The surface this binder covered was a patch of helices and loops on a DUF1090 family protein from the Telluria group. It took in a loop where a phenylalanine sat among acidic residues, a neighbouring helix, and the very end of the chain. The binder was a nanobody of 119 residues, numbered sequentially along the chain rather than by an antibody convention.

Here was the target: MMQMKTLAVLACFMASGTTQASSATPKDVQAFIRNANACEHFAGEFDGSLSEKRQREIERSVVKHCQAAQKQLEQLSAKYKNDPRVSEIIRAQTNDSVTSFR

And here was the starting nanobody: QVQLVESGGGLVQAGGSLRLSCAASGSISNILAMGWYRQAPGKQRELVAAINRAGKTYYADSVKGRFTISRDNAKNTVYLQMNSLKPGDTAVYYCNLYQIAGGSLEGYWGQGTQVTVSS

Folding the sequences together gives this model.
Amino acid sequence: MMQMKTLAVLACFMASGTTQASSATPKDVQAFIRNANACEHFAGEFDGSLSEKRQREIERSVVKHCQAAQKQLEQLSAKYKNDPRVSEIIRAQTNDSVTSFR
Amino acid sequence: QVQLVESGGGLVQAGGSLRLSCAASGSISNILAMGWYRQAPGKQRELVAAINRAGKTYYADSVKGRFTISRDNAKNTVYLQMNSLKPGDTAVYYCNLYQIAGGSLEGYWGQGTQVTVSS
Repeated sequence: MMQMKTLAVLACFMASGTTQASSATPKDVQAFIRNANACEHFAGEFDGSLSEKRQREIERSVVKHCQAAQKQLEQLSAKYKNDPRVSEIIRAQTNDSVTSFR
Repeated sequence: QVQLVESGGGLVQAGGSLRLSCAASGSISNILAMGWYRQAPGKQRELVAAINRAGKTYYADSVKGRFTISRDNAKNTVYLQMNSLKPGDTAVYYCNLYQIAGGSLEGYWGQGTQVTVSS
């Protein structure tokens, strides 16, 4: 009986997580949000007192995530321009580290 | 092509104060940190104070409680307020900026401003 409740929880997680969250926020927008958040996180971790090794690690992560987020932002803004709900999600999840990255 | 222009150095008596400024211009992209280094004759350059994109600050132990770094992001300018100056603070002070441009981390240095603290 206790094992069946555990299996039911796992089944609910698999069914509910992909359907409801995916319908509310498209998967391509979710990927953008992950990159935008990582871009901001690593840009804010940089410190000139850090070792050279750590500075290069942060450099690589900032470049990777901020470039990806900028490209996604351009593509997704065009794709969802006529969907006010998804466009608002994109706008709300865009940060200065993404938009200022060149 | 980033240019850093320091100002505010000079001669001051021990116990006095100075405020250094550093303005960045040129191809500004994603600034990660700005800060101040100093180099006295016969010594290696040392990091004095820094402030990063998140607003996190660093101070060398020798200046904690006496120096304060701040920034004006709209002007891409960093300031170093130096209080309770000692003769041991005599050095050339260099502004430094780190940014990512063109996919790589780049560091830029100003020409330096002399600070002389007389006893």

Every structure, and every rise or fall in binding, came from computation, and none was checked by measurement.

At the start, CDR1 lay against the target's last residues, F101 and R102. CDR2 ran along the target from A43 to S49, and CDR3 reached the helix carrying E59, V62 and V63. Each variant was made from the best design up to that point, which I'll call the parent, and was judged against it.

We began in CDR2, with R to S at position 53. The predicted effect on binding was a reduction. In the parent, this arginine packed against the target's A43 and hydrogen bonded to its S97 and S100. Serine was probably too short to span those sites, although the variant could not be placed reliably enough to see what it did instead.

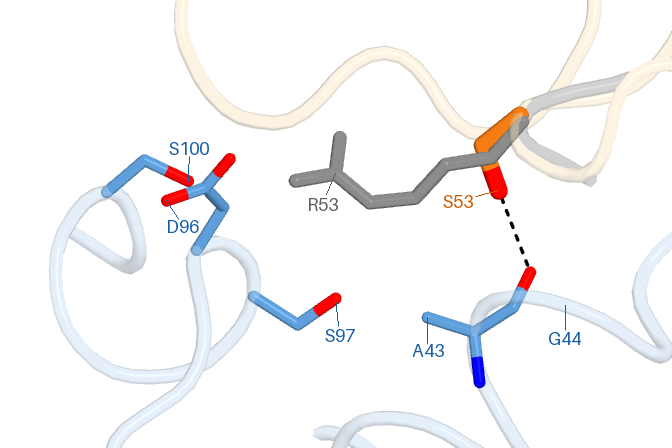
R to S at position 53 near the target's A43, S97 and S100, with the old side chain in gray, the new one in orange and target residues in blue. Each close-up shows one of several predicted models, with close polar atoms joined by dashes; the text goes by what most predictions agree on, which may be fewer bonds.

Per the model, G to A at position 103 probably lowered affinity. This CDR3 glycine only grazed the target's E59, V63 and Q67, and no clear binding mode emerged with alanine. Such faint contacts did not explain the loss; perhaps the loop needed glycine's backbone freedom.

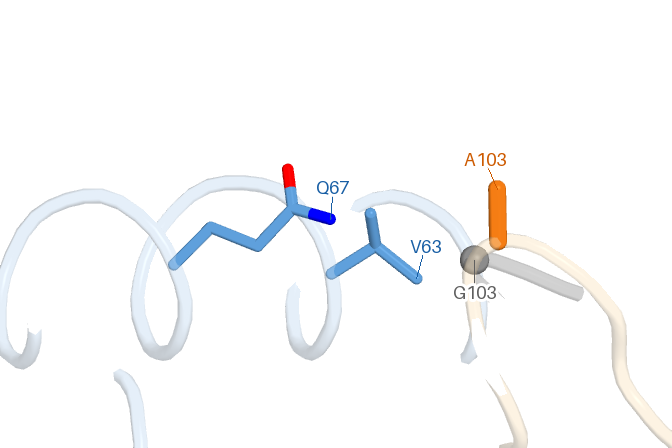
G to A at position 103, beside the target's V63 and Q67.

Back in CDR2, the binder was changed by N to G at position 52, and what followed was a predicted impairment. The asparagine had hydrogen bonded to the backbone of the target's G44 and F46 while resting against F46. Glycine had no side chain to offer that loop, a plausible reason why the complex became uncertain.

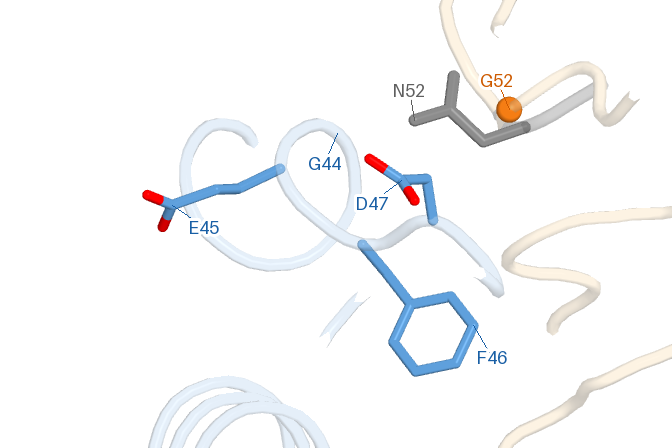
N to G at position 52, with the target's G44 through D47.

In terms of predicted binding, N to D at position 52 was a large step backward, and it left no dependable pose. Aspartate had much the same shape as asparagine, but lacked the amide group that could donate hydrogen bonds. It also brought a negative charge toward the target's E45 and D47, so repulsion may have compounded the loss.

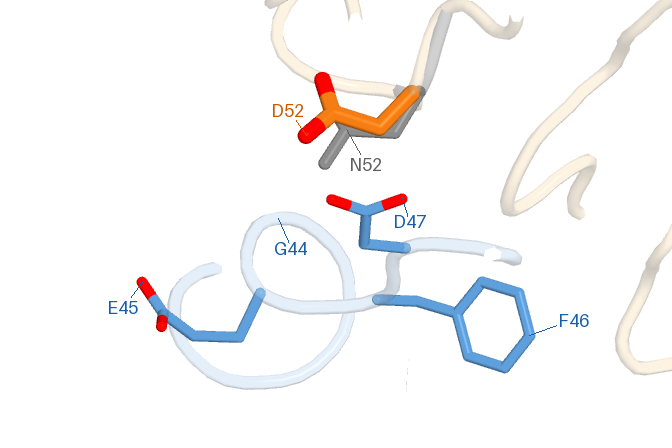
N to D at position 52, laid onto the parent's pose beside the target's G44 through D47.

Once L to D at position 32 was made, the modelled interaction was undermined. This CDR1 leucine had rested on the target's A43 and F46, both nonpolar. The variant's placement was unresolved, but burying a carboxylate against a methyl group and an aromatic ring would be expected to be costly.

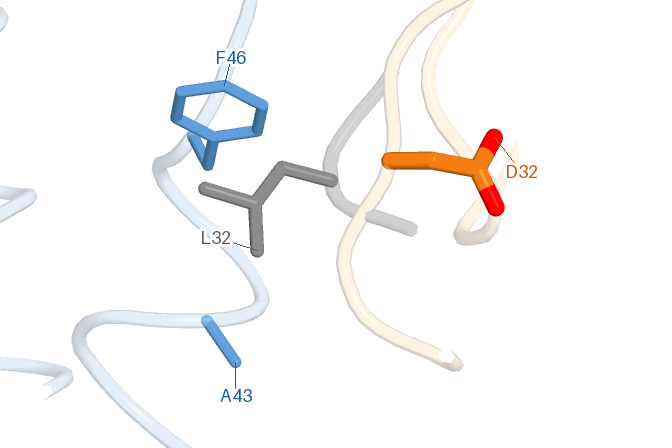
L to D at position 32, next to the target's A43 and F46.

The next variant combined I to T at position 28, L to Y at position 32, K to R at position 56 and G to N at position 103. Predicted affinity decreased, and the binder found no convincing seat. In the parent, I28 made a backbone hydrogen bond to the target's R102, L32 covered its A43 and F46, and K56 formed a salt bridge with its D47. Tyrosine may have crowded the leucine's spot, or the glycine may again have been missed, but the swaps could not be separated.

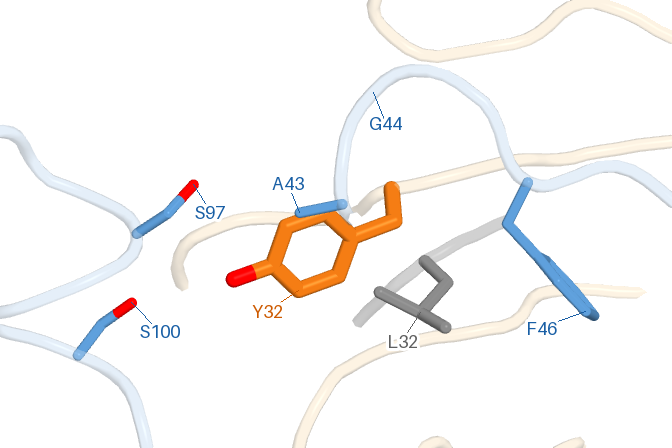
L to Y at position 32, among the target's A43, G44, F46, S97 and S100.

The computed effect of L to K at position 105 was a reduction in binding. This CDR3 leucine packed on the target's F46 and E59, and its backbone hydrogen bonded to E59. You might expect lysine to pair with that glutamate, but no trustworthy pose came out. My inference was that nonpolar cover for F46 mattered more here than a possible charge pair.

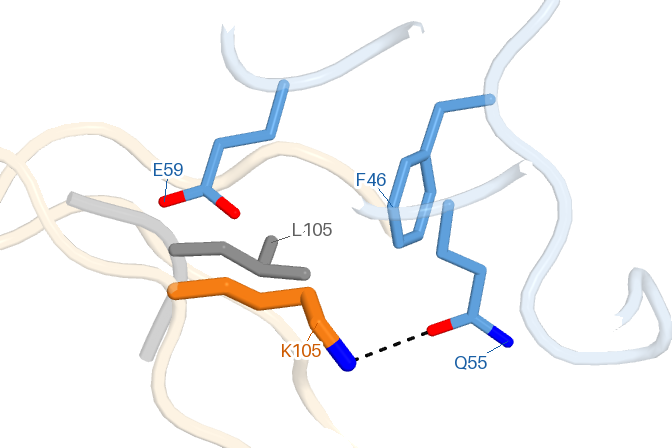
L to K at position 105, near the target's F46, Q55 and E59.

Then came S to D at position 29, Y to D at position 98, A to S at position 101 and S to T at position 104. Per the model, they probably lowered affinity sharply, and the arrangement of the complex was left in doubt. The binder's S29 had hydrogen bonded to the backbone of the target's R102, and its Y98 had packed on F46, while its A101 and S104 hardly met the target. Trading an aromatic ring for a charge beside F46 was a natural suspect, though it was never tested alone.

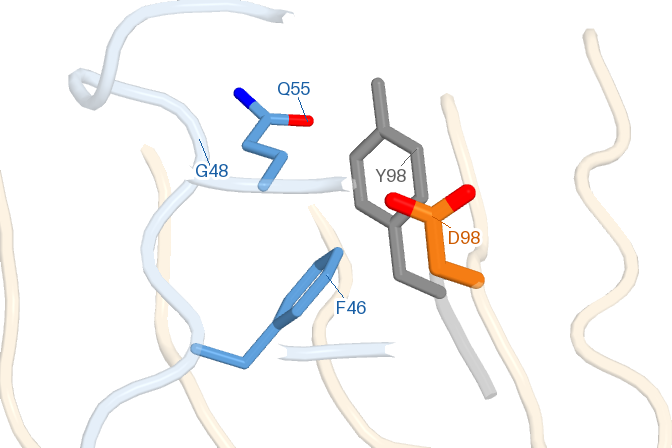
Y to D at position 98, with the target's F46, G48 and Q55.

The binder was next changed by N to Y at position 52, and a severe impairment was predicted. The asparagine's hydrogen bonds to the target's G44 and F46 backbone gave way to no well-defined interface. A broad, rigid ring may have been unable to fit against this loop while satisfying its polar groups.

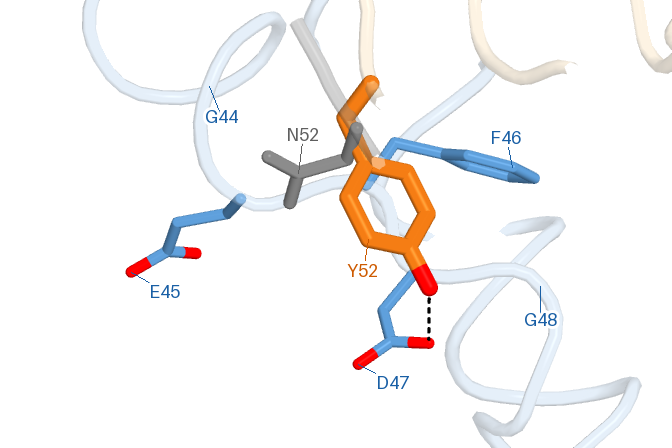
N to Y at position 52, alongside the target's G44 through G48.

In terms of predicted binding, N to L at position 30 was a large improvement. The CDR1 asparagine had packed only on the target's F101, whereas leucine packed on S97, S100 and F101. A nonpolar side chain of similar size apparently suited this niche beside an aromatic ring much better. Elsewhere, the binder's R53 gained a salt bridge with the target's D96 and its Y98 reached G48, while its Y58 left S49 and its I100 left V62. This variant became the parent.

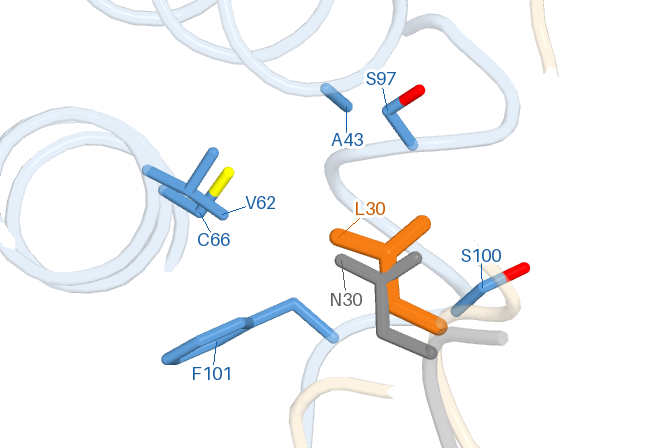
N to L at position 30, among the target's A43, S97, S100 and F101.

Once S to G at position 27, S to R at position 29, L to V at position 32 and S to R at position 104 were made, the modelled interaction stayed about as strong. The binder's V32 kept the packing on the target's A43 and F46. Its R29 packed on the target's R102, but gave up serine's hydrogen bonds and brought like charges together. Positions 27 and 104 remained marginal. The binder's L30 gained contact with A43 and a backbone hydrogen bond to the target's S100, and its I100 exchanged E59 for V62. Gains and losses may have cancelled, and the parent was kept.

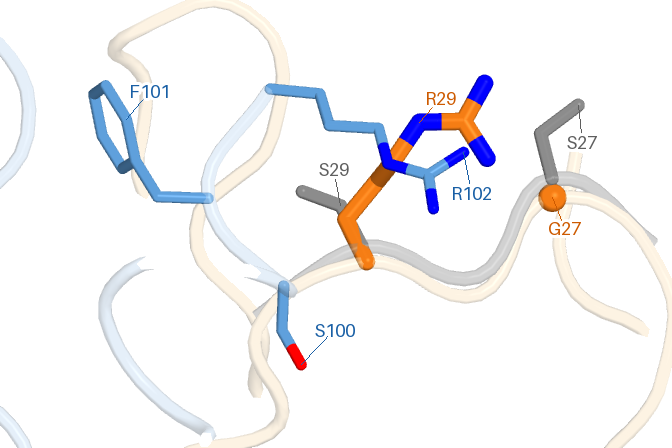
S to R at position 29 and S to G at position 27, near the target's S100, F101 and R102.

With A to S at position 33, predicted affinity increased. Alanine had packed on the target's F46, and serine kept that contact while adding D47. A small hydroxyl plausibly suited this border between a ring and an acidic residue. The binder also settled differently on the loop, with its L47 meeting the target's G48, its A50 meeting D47 and its Y58 returning to S49. It lost the hydrogen bond from N52 to the target's F46, the salt bridge from R53 to D96, and the contact from Y98 to G48. The serine was carried forward.

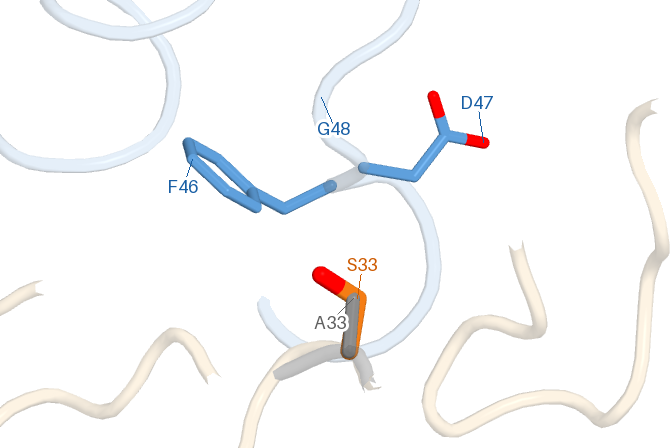
A to S at position 33, beside the target's F46, D47 and G48.

The predicted effect of Y to F at position 58 was neutral. Either ring at this CDR2 position packed on the target's S49, suggesting that the tyrosine's hydroxyl contributed little. The parent stayed as it was.

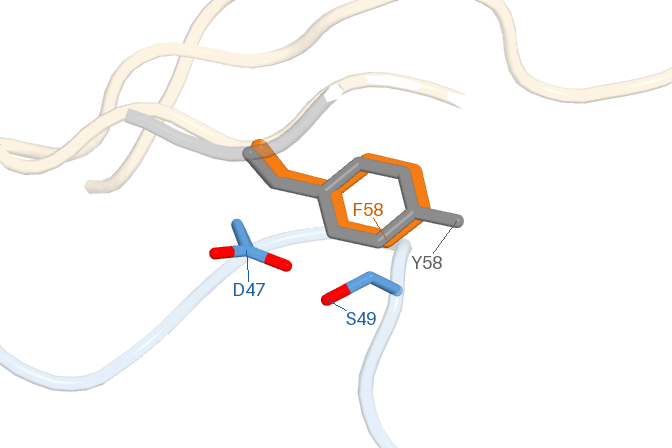
Y to F at position 58, with the target's D47 and S49.

Another variant carried I to L at position 28, S to Y at position 29, N to R at position 52 and A to D at position 101. Per the model, these probably boosted affinity. The binder's N52 had been hydrogen bonded to the backbone of the target's G44. Arginine now lay along G44, E45, F46 and D47, forming salt bridges with both acids. Long, flexible and positive, it offered what glycine, aspartate and tyrosine had not.

The binder's Y29 gave up serine's hydrogen bonds and packed on the target's R102, while its L28 and D101 made little or no contact. Its I100 regained V62, and its G103 formed a backbone hydrogen bond with the target's R102. The arginine was an attractive explanation, but the credit belonged to the group, and all four swaps passed into the new parent.

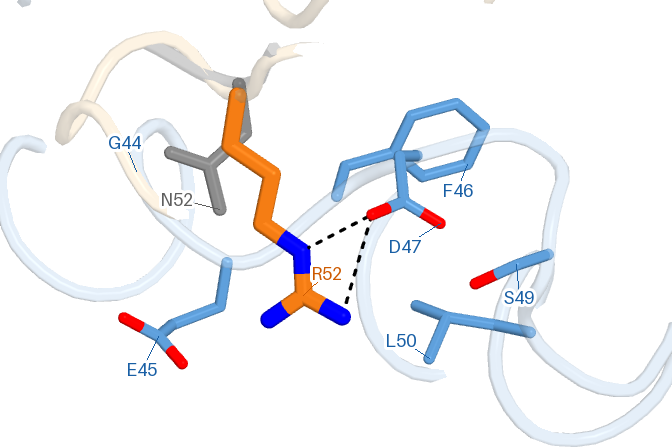
N to R at position 52, along the target's G44, E45, F46 and D47.

The binder was then changed by S to R at position 104, with no net effect predicted on binding. Like serine, arginine only brushed the target's E59. An opposite charge nearby apparently achieved little without a real pairing, and the swap was not retained.

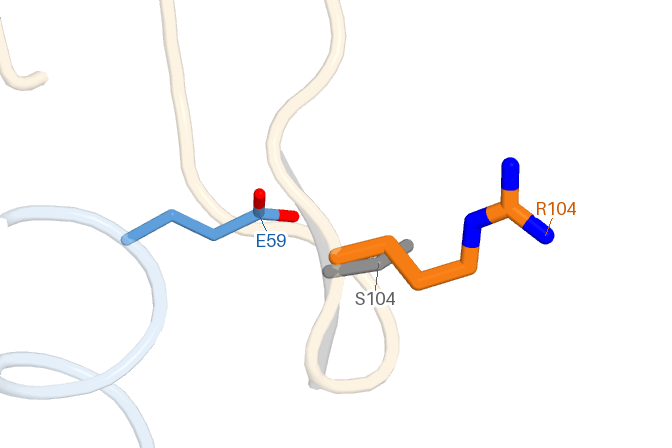
S to R at position 104, near the target's E59.

In terms of predicted binding, Y to I at position 58 was neither a gain nor a loss. Isoleucine packed on the target's D47 instead of S49. The binder's Y98 picked up G48, while its L47 lost G48 and its A50 lost D47. The contacts seemed to have been redistributed at little cost, and the parent kept its tyrosine.

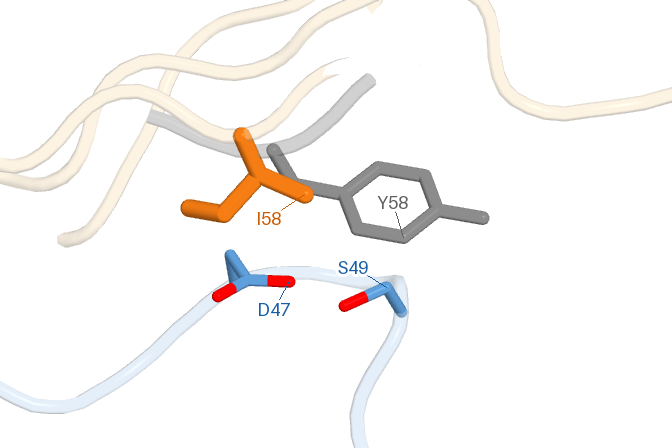
Y to I at position 58, beside the target's D47 and S49.

Once L to S at position 32 was made, the modelled interaction was weakened. Serine still touched the target's F46 but no longer reached A43. Since leucine and valine had each covered both, the likely cost was lost nonpolar packing. The parent was unchanged.

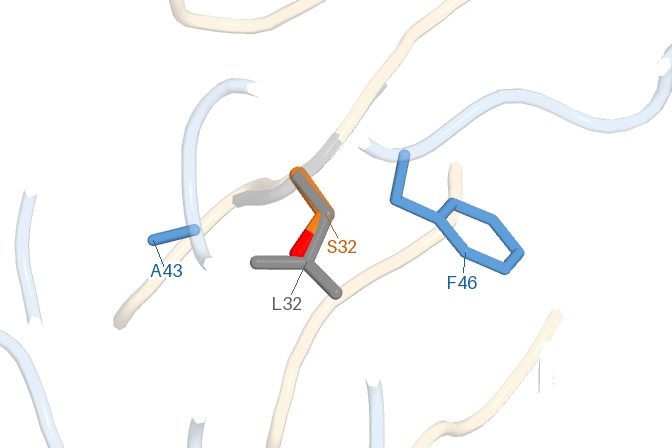
L to S at position 32, next to the target's A43 and F46.

We then had L to A at position 30, L to S at position 32, A to V at position 54 and L to R at position 105. Predicted affinity fell steeply, with no credible placement on the target. The parent's three leucines had between them covered the target's A43, F46 and F101, along with S97, S100 and E59, and its A54 had sat against G44. Only the serine had been tested alone, so the blame could not be apportioned, but giving up so much nonpolar packing was a plausible cause.

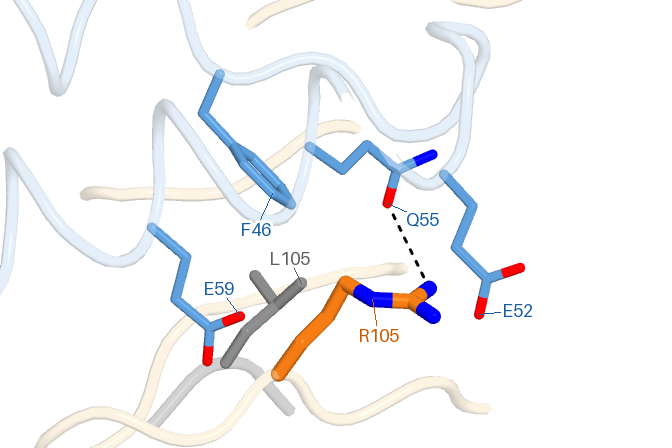
L to R at position 105, among the target's F46, E52, Q55 and E59.

The best design overall was therefore the parent carrying L28, Y29, L30, S33, R52 and D101. It was predicted to bind far better than the starting nanobody, and its interface was modelled with confidence.

Its sequence was: QVQLVESGGGLVQAGGSLRLSCAASGSLYLILSMGWYRQAPGKQRELVAAIRRAGKTYYADSVKGRFTISRDNAKNTVYLQMNSLKPGDTAVYYCNLYQIDGGSLEGYWGQGTQVTVSS

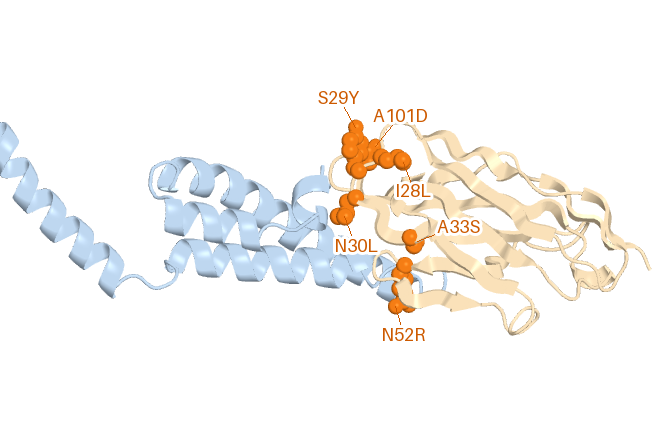
The whole final complex, with the target in pale blue, the binder in pale orange and side chains differing from the start as orange spheres.

So what did this target want? Above all, the predictions favored nonpolar cover for its two phenylalanines. The target's F46 was surrounded by the binder's L32, Y98 and L105, with a small serine preferred to alanine at position 33. The target's F101 was met by the binder's I100 and by L30, the most valuable swap tested alone. Around that core, they favored arginine at binder position 53, reaching the target's S97, and glycine at 103, whose backbone met the target's R102. Arginine at binder position 52 complemented the target's E45 and D47, though it was only tested in company. Binder positions 58 and 104 tolerated the swaps tried there.

The predictions argued against aspartate or serine at binder position 32, lysine at 105, serine at 53, alanine at 103, and glycine, aspartate or tyrosine at 52. They favored keeping the nonpolar core intact and placing positive charge where it could actually reach the target's acidic loop.